# Editing a minibinder for the exodeoxyribonuclease 7 small subunit

The target is the exodeoxyribonuclease 7 small subunit from Gammaproteobacteria.

Target sequence: MSNKVKKSSLEDSIQKLEQLVHQLETEKLALNDALKYFEEGVSLVRTCQNELASAEQKIQKLNERNNLISPENIGETPLE

Starting binder: ESEDDDIILLIIIKILFKLIDIILEVATISVPKILSDILNAAEDDDEDDDEIEKKALKKIVSIITEAFKIVIDLLKLIRDIIKKLANN

Predicted starting complex, target first:
Amino acid sequence: MSNKVKKSSLEDSIQKLEQLVHQLETEKLALNDALKYFEEGVSLVRTCQNELASAEQKIQKLNERNNLISPENIGETPLE
Amino acid sequence: ESEDDDIILLIIIKILFKLIDIILEVATISVPKILSDILNAAEDDDEDDDEIEKKALKKIVSIITEAFKIVIDLLKLIRDIIKKLANN
């Protein structure tokens, strides 16, 4: 129940990355296996990055919408 | 004043994304280069190629493992910073 409350694609991808690291540490790997795990890991990292970048953009857009009540504050560099 | 804190956190996120990209790029370049260097050396010295290849594989696996361990920590850090920004 609590583990599934907000289990997102990000948390699944991080868990898969952690499992992949465990396999790298414990399995006897041939070169081809190690390269395959590297490719899978890079893909999972890119998925995580995309999820995190999307979440960051949503937060920034919510802040910009609050500032859209006074649009002259947008597009400037207010270094206050 | 809290506006400066949010800007700093956003800059940190950008740096962390860049750091992840650099780590993966270095690993992507290093693994084939290590393999290529060792295969070229093995052609010159037949008797030691099994030992050299085992050491190269162990080094390659270690680089991949270390890279992903660091990247996982950075991804979790970015997640935590984003959660902090959402609560502010």
């Amino acid at each position: 129940m609590s583990n599934k409350v907000k289990k997102s694609s990000l948390e699944d991808s991080i868990q898969k990355l952690e499992q992949l690291v465990h396999q790298l540490e414990t399995e006897k790997l041939a070169l081809n296996d190690a390269l395959k795990y590297f490719e899978e890991g890079v893909s999972l990292v890119r998925t995580c990055q995309n999820e995190l970048a999307s979440a960051e953009q949503k937060i920034q857009k919510l802040n910009e919408r609050n500032n859209l009540i006074s649009p002259e504050n947008i597009g400037e560099t207010p270094l206050e | 004043e809290s506006e400066d804190d949010d800007i700093i956190l956003l800059i940190i996120i950008k740096i962390l994304f860049k750091l992840i990209d650099i780590i993966l790029e270095v690993a992507t370049i290093s693994v084939p280069k290590i393999l290529s260097d060792i295969l070229n050396a093995a052609e010159d010295d037949d008797e030691d190629d099994d030992e050299i290849e085992k050491k190269a594989l162990k080094k390659i696996v270690s680089i991949i493992t270390e890279a992903f361990k660091i990247v996982i920590d950075l991804l979790k850090l970015i997640r935590d910073i984003i959660k902090k920004l959402a609560n502010n």

Every structure and every effect on binding described here comes from computation, not experiment.

## The target's hydrophobic face

Could you tell me whether editing the binder from L to F at position 24, T to V at 28, I to R at 72 and I to F at 78 improves affinity?

No, predicted affinity drops sharply, so the starting binder remains the current lead. Binder F24 adds target V42, but R72 loses target L17. A charge may suit that hydrophobic spot poorly, though no edit is tested alone.

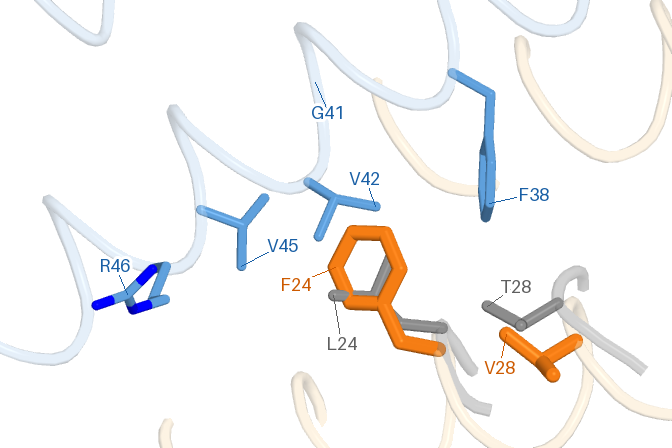
Binder edits L24F and T28V (old gray, new orange) near target F38, V42 and V45 (blue). Each close-up shows one of several predicted models, with close polar atoms joined by dashes; the text follows the consensus of the predictions, so the two can differ.

Would I regret ordering K to Y at position 69, L to F at 75, R to A at 79 and A to V at 86?

Probably; modelled binding gets worse. Binder F75 touches more of the target, but the salt bridges to target E25 and E11 disappear, which may outweigh the extra packing.

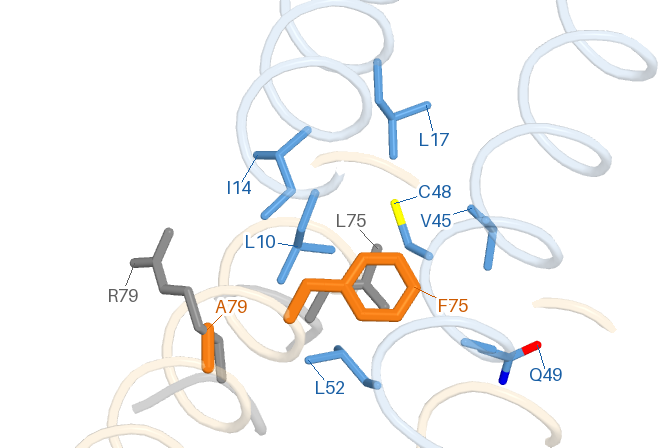
L75F and R79A near target L10, C48 and L52.

Any binding benefit from E to S at position 1, I to A at 64, T to V at 65 and A to E at 86?

Yes, a predicted benefit, and this candidate becomes the current lead. Binder V65 replaces a hydroxyl with a methyl and adds target V21 and L24, plausibly a better hydrophobic match. Binder A64 keeps target F38, E86 settles against target I59, and S1 makes no lasting contact.

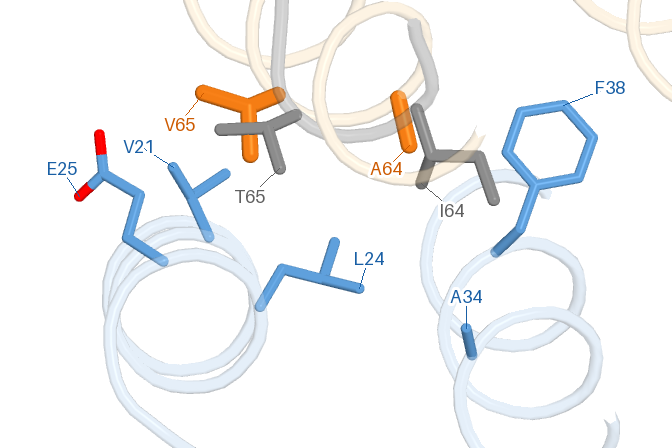
T65V and I64A near target V21, L24 and F38.

Does affinity improve with I to V at position 13, F to R at 17, I to F at 60 and K to Y at 76?

No, predicted affinity is steady, and the edits are not kept. Binder R17 gains a salt bridge to target E56, while Y76 trades the one to target E18 for a hydrogen bond. These changes may cancel.

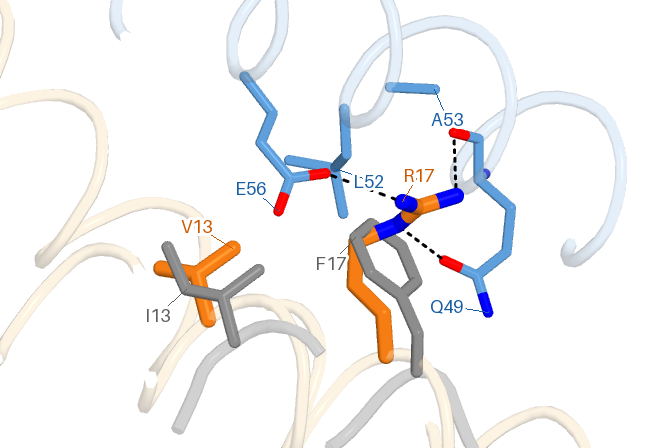
F17R and I13V near target Q49, L52 and E56.

Is L to F at position 57, with I to A at 72, I to M at 78 and I to W at 82, something I'd regret ordering?

Probably; computed binding gets much worse. Binder A72 only grazes target L17 and E18, and W82 swaps target L52 for E56. Both suggest lost hydrophobic packing, despite closer contacts at binder F57.

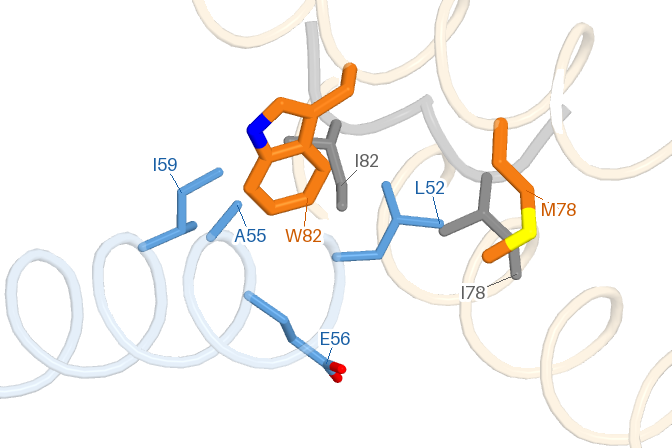
I82W and I78M near target L52, E56 and I59.

Any gain from K to L at position 14, A to S at 64, V to I at 65 and I to F at 72?

None; the set is a predicted liability. The binder loses its salt bridge to target E56, S64 loosens from target F38, and I65 gives up target V21. The reach of F72 to target I14 apparently cannot compensate.

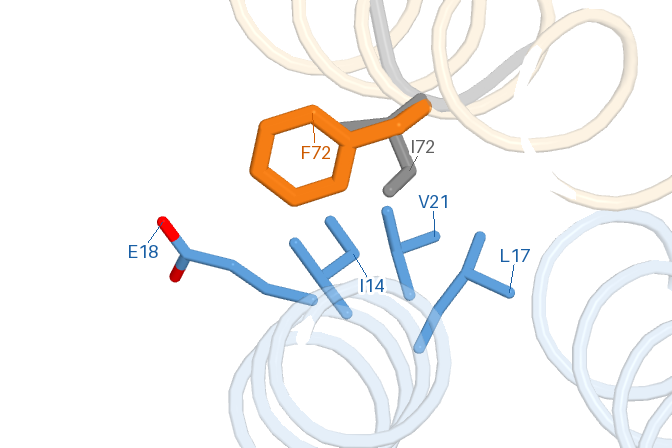
I72F near target I14, L17 and E18.

## The target's loop and flanking helices

Could you say whether L to Q at position 35, E to D at 53, L to F at 57 and I to A at 72 improve affinity?

No, predicted affinity drops. Binder F57 rests against target L29, L31 and A34, but polar Q35 scarcely meets target L31 and L35. Short A72 again loosens from target L17, so the candidate may shed too much hydrophobic contact.

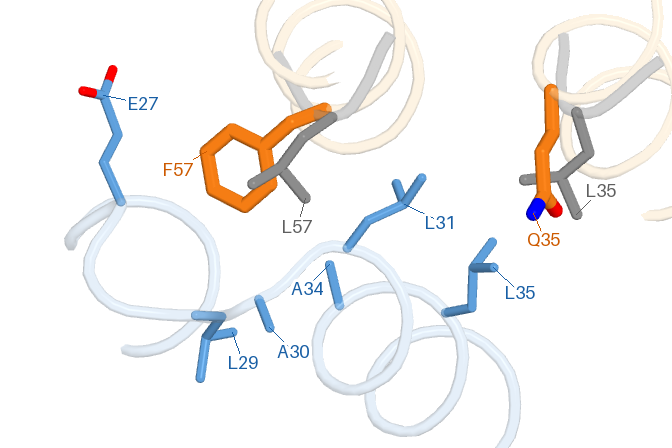
L57F and L35Q near target L29, L31 and L35.

Would I regret L to I at position 10, F to A at 17, I to N at 72 and R to Q at 79?

Not really; modelled binding is about unchanged, and the current lead stays. Binder N72 still reaches target L17. Yet A17 loses most of the ring's packing and Q79 loses the salt bridge to target E11, so the contacts do not readily explain this tolerance.

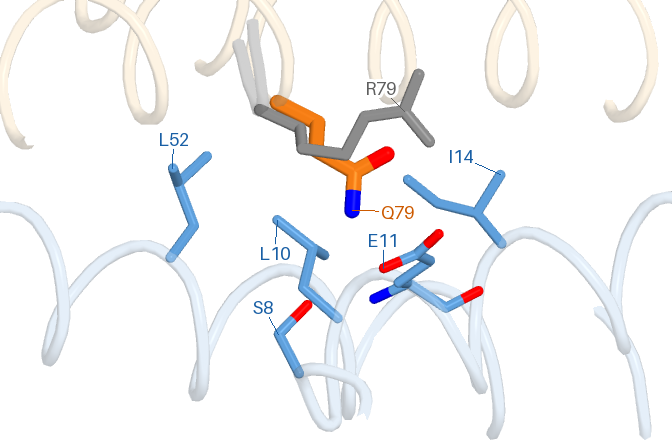
R79Q near target L10, E11 and I14.

Any benefit from S to W at position 2, F to H at 17, V to Y at 31 and F to T at 68?

None; binding is predicted to weaken. Binder F68 lies among target L17, L20, V21, L24, F38, G41, V42 and V45, whereas threonine holds only V21. Emptying that pocket probably costs more than binder W2 and Y31 add elsewhere.

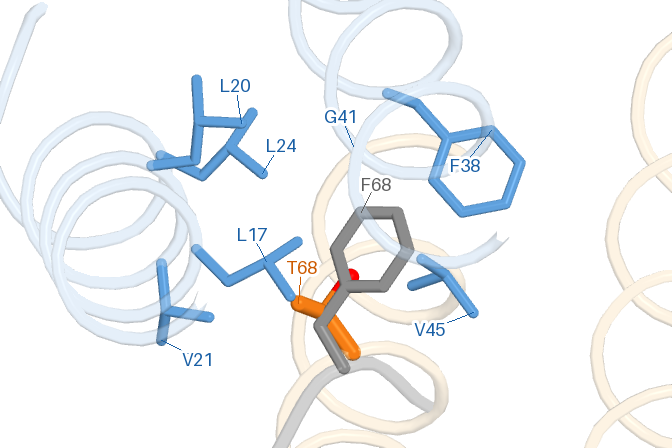
F68T near target L17, V21, F38 and V45.

Do L to M at position 10, I to Y at 13, K to H at 14 and V to Y at 71 raise affinity?

No, computed affinity falls steeply. Both tyrosines gain contacts, but binder H14 loses the salt bridge to target E56, and binder F17 leaves target L52 and A53. Binder Y71 hydrogen-bonds to target Q49 while binder D21 stops doing so, suggesting that the rings displace their neighbours.

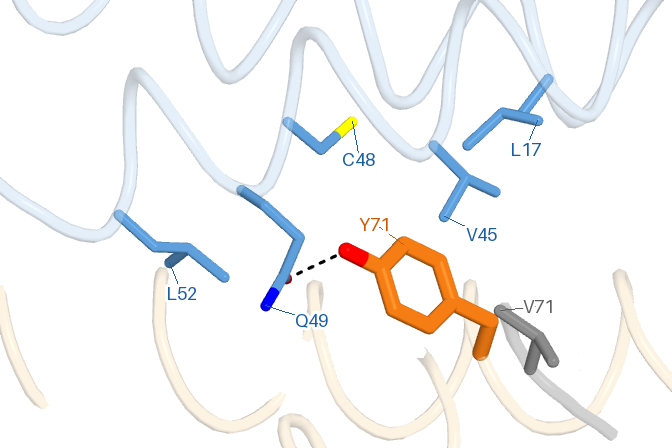
V71Y near target L17, V45, C48 and Q49.

Would I be sorry to order D to N at position 6, L to K at 10, I to L at 20 and A to L at 64?

Probably; predicted binding is far worse. Binder K10 loses target Q60, L20 adds target V45, and L64 still meets target F38. These modest shifts leave the size of the drop unexplained.

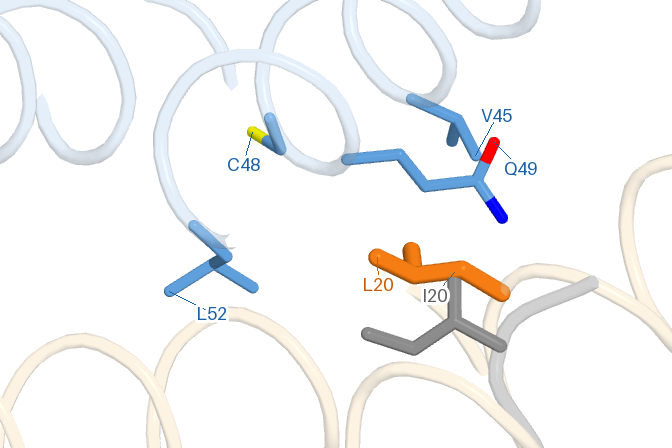
I20L near target V45 and Q49.

Any advantage in F to H at position 17, L to Y at 57, K to H at 76 and L to I at 85?

No predicted benefit, no harm, and the current lead stands. Binder H17 hydrogen-bonds to target Q49 and E56, and Y57 leans on the target's loop. That may offset losing the salt bridge between binder K76 and target E18.

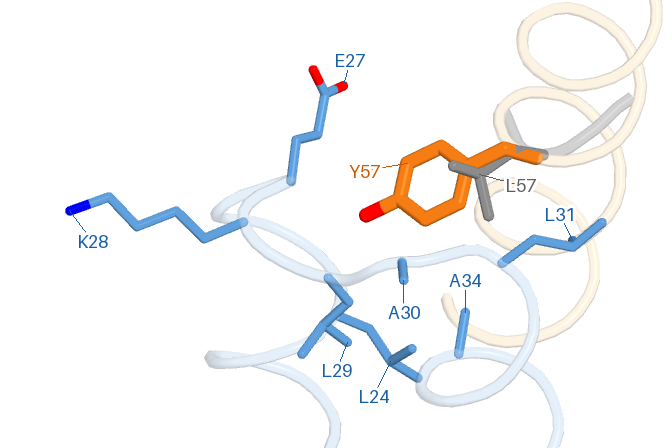
L57Y near target L29, L31 and A34.

## Along the binder's second helix

Is affinity improved by F to Y at position 17, E to D at 53, K to Q at 69 and I to F at 82?

No, modelled affinity drops. Neutral binder Q69 loses the salt bridge to target E25, and Y17 retains only target L52. Binder F82 adds target E56 as binder I13 loses it, possibly through crowding.

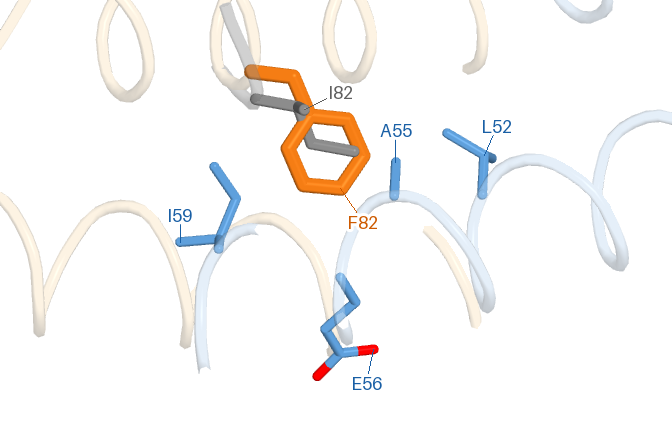
I82F near target L52, A55, E56 and I59.

Would I regret ordering I to L at position 38, I to M at 60, I to F at 72 and R to F at 79?

Probably; expected binding is much worse. Binder F79 cannot form the salt bridge to target E11. Binder F72 reaches target V21 while binder V65, F68 and K69 each lose some packing, hinting that the ring is too bulky here.

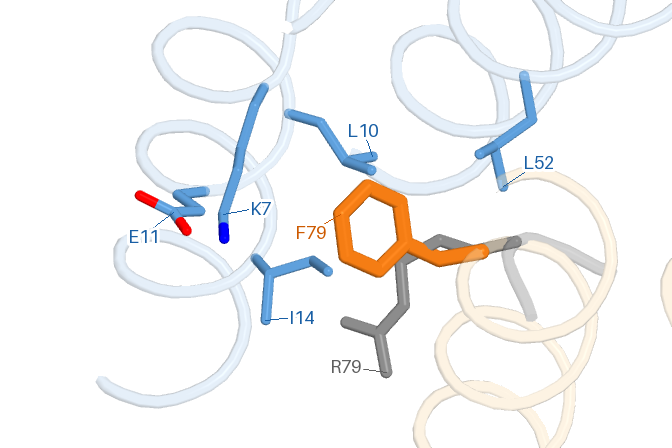
R79F near target K7, L10 and E11.

Any binding benefit from E to F at position 3, F to H at 17, F to N at 68 and K to E at 69?

None; this candidate is a large predicted liability. Small, polar binder N68 only brushes the pocket that phenylalanine fills. Binder E69 puts a negative charge beside target E25, probably turning attraction into repulsion.

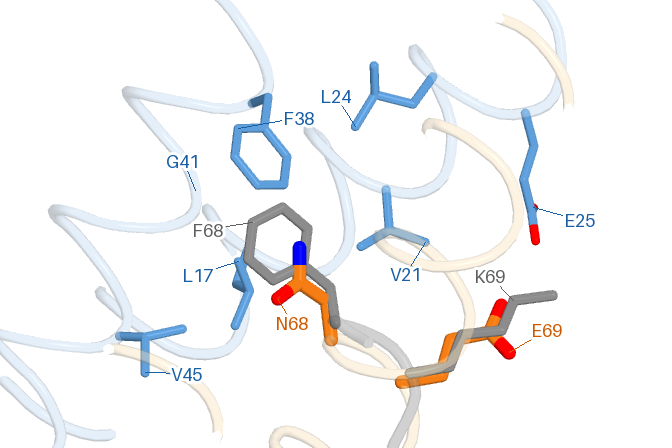
F68N and K69E near target V21, E25 and F38.

Could you tell me whether E to Q at position 3, P to N at 32, V to I at 71 and L to I at 75 improve affinity?

Yes, predicted affinity improves, making this candidate the current lead. Binder I75 keeps target C48 and adds I14 and L52, while binder I71 stays on target V45, perhaps giving a snugger fit. Binder Q3 and N32 make no lasting contact, though removing proline may steady the first helix.

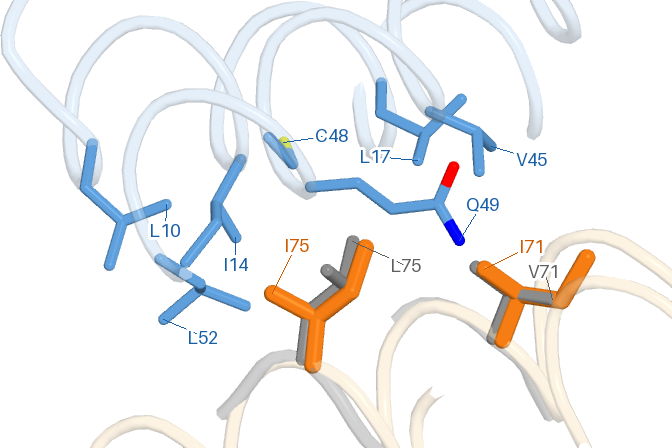
L75I and V71I near target I14, V45, C48 and L52.

Is F to Y at position 68, with I to F at 71, K to W at 76 and I to H at 82, an order I'd regret?

Probably; computed binding gets worse, and the edits are dropped. Binder Y68 hydrogen-bonds to the target backbone but loses target V21 and L24. Salt bridges to target E18 and E56 also vanish, and any of these losses could contribute.

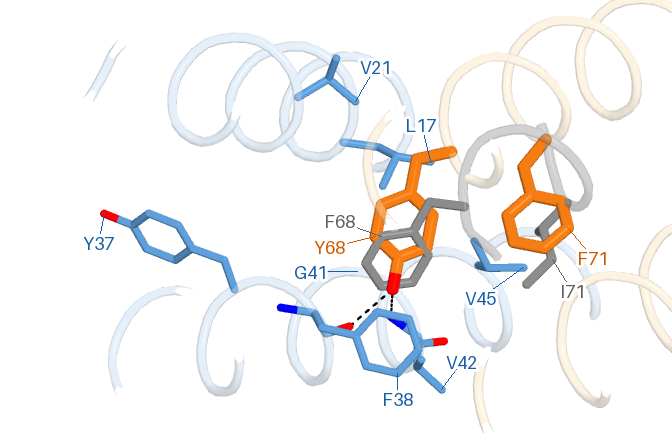
F68Y and I71F near target F38, V42 and V45.

## The whole interface

The best design is predicted to bind far better than the start, with a confidently modelled interface. It carries S1, A64, V65 and E86 from one candidate, and Q3, N32, I71 and I75 from another.

Final binder: SSQDDDIILLIIIKILFKLIDIILEVATISVNKILSDILNAAEDDDEDDDEIEKKALKKIVSIAVEAFKIIIDLIKLIRDIIKKLENN

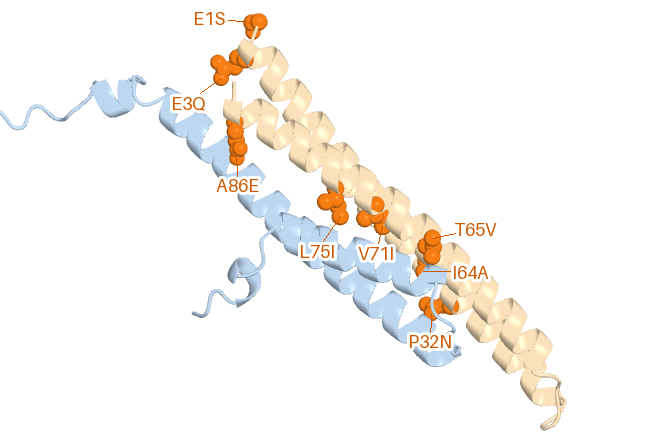
The final complex, with the target pale blue, the binder pale orange and changed side chains as orange spheres.

The predictions favor a hydrophobic stripe on the binder's second helix, centred on phenylalanine at 68 between target L17, L24, F38 and V45. Around it they favor compact aliphatic residues: alanine at 64, valine at 65, and isoleucine at 71, 72, 75, 78 and 82. Along the edges, binder lysines at 14, 69 and 76 pair with target E56, E25 and E18, while binder position 17 tolerates varied side chains.

Because edits come in groups, each preference is an inference. The predictions argue against small polar residues at 68, negative charge at 69, and aromatic rings in place of those isoleucines, even when the rings touch more of the target.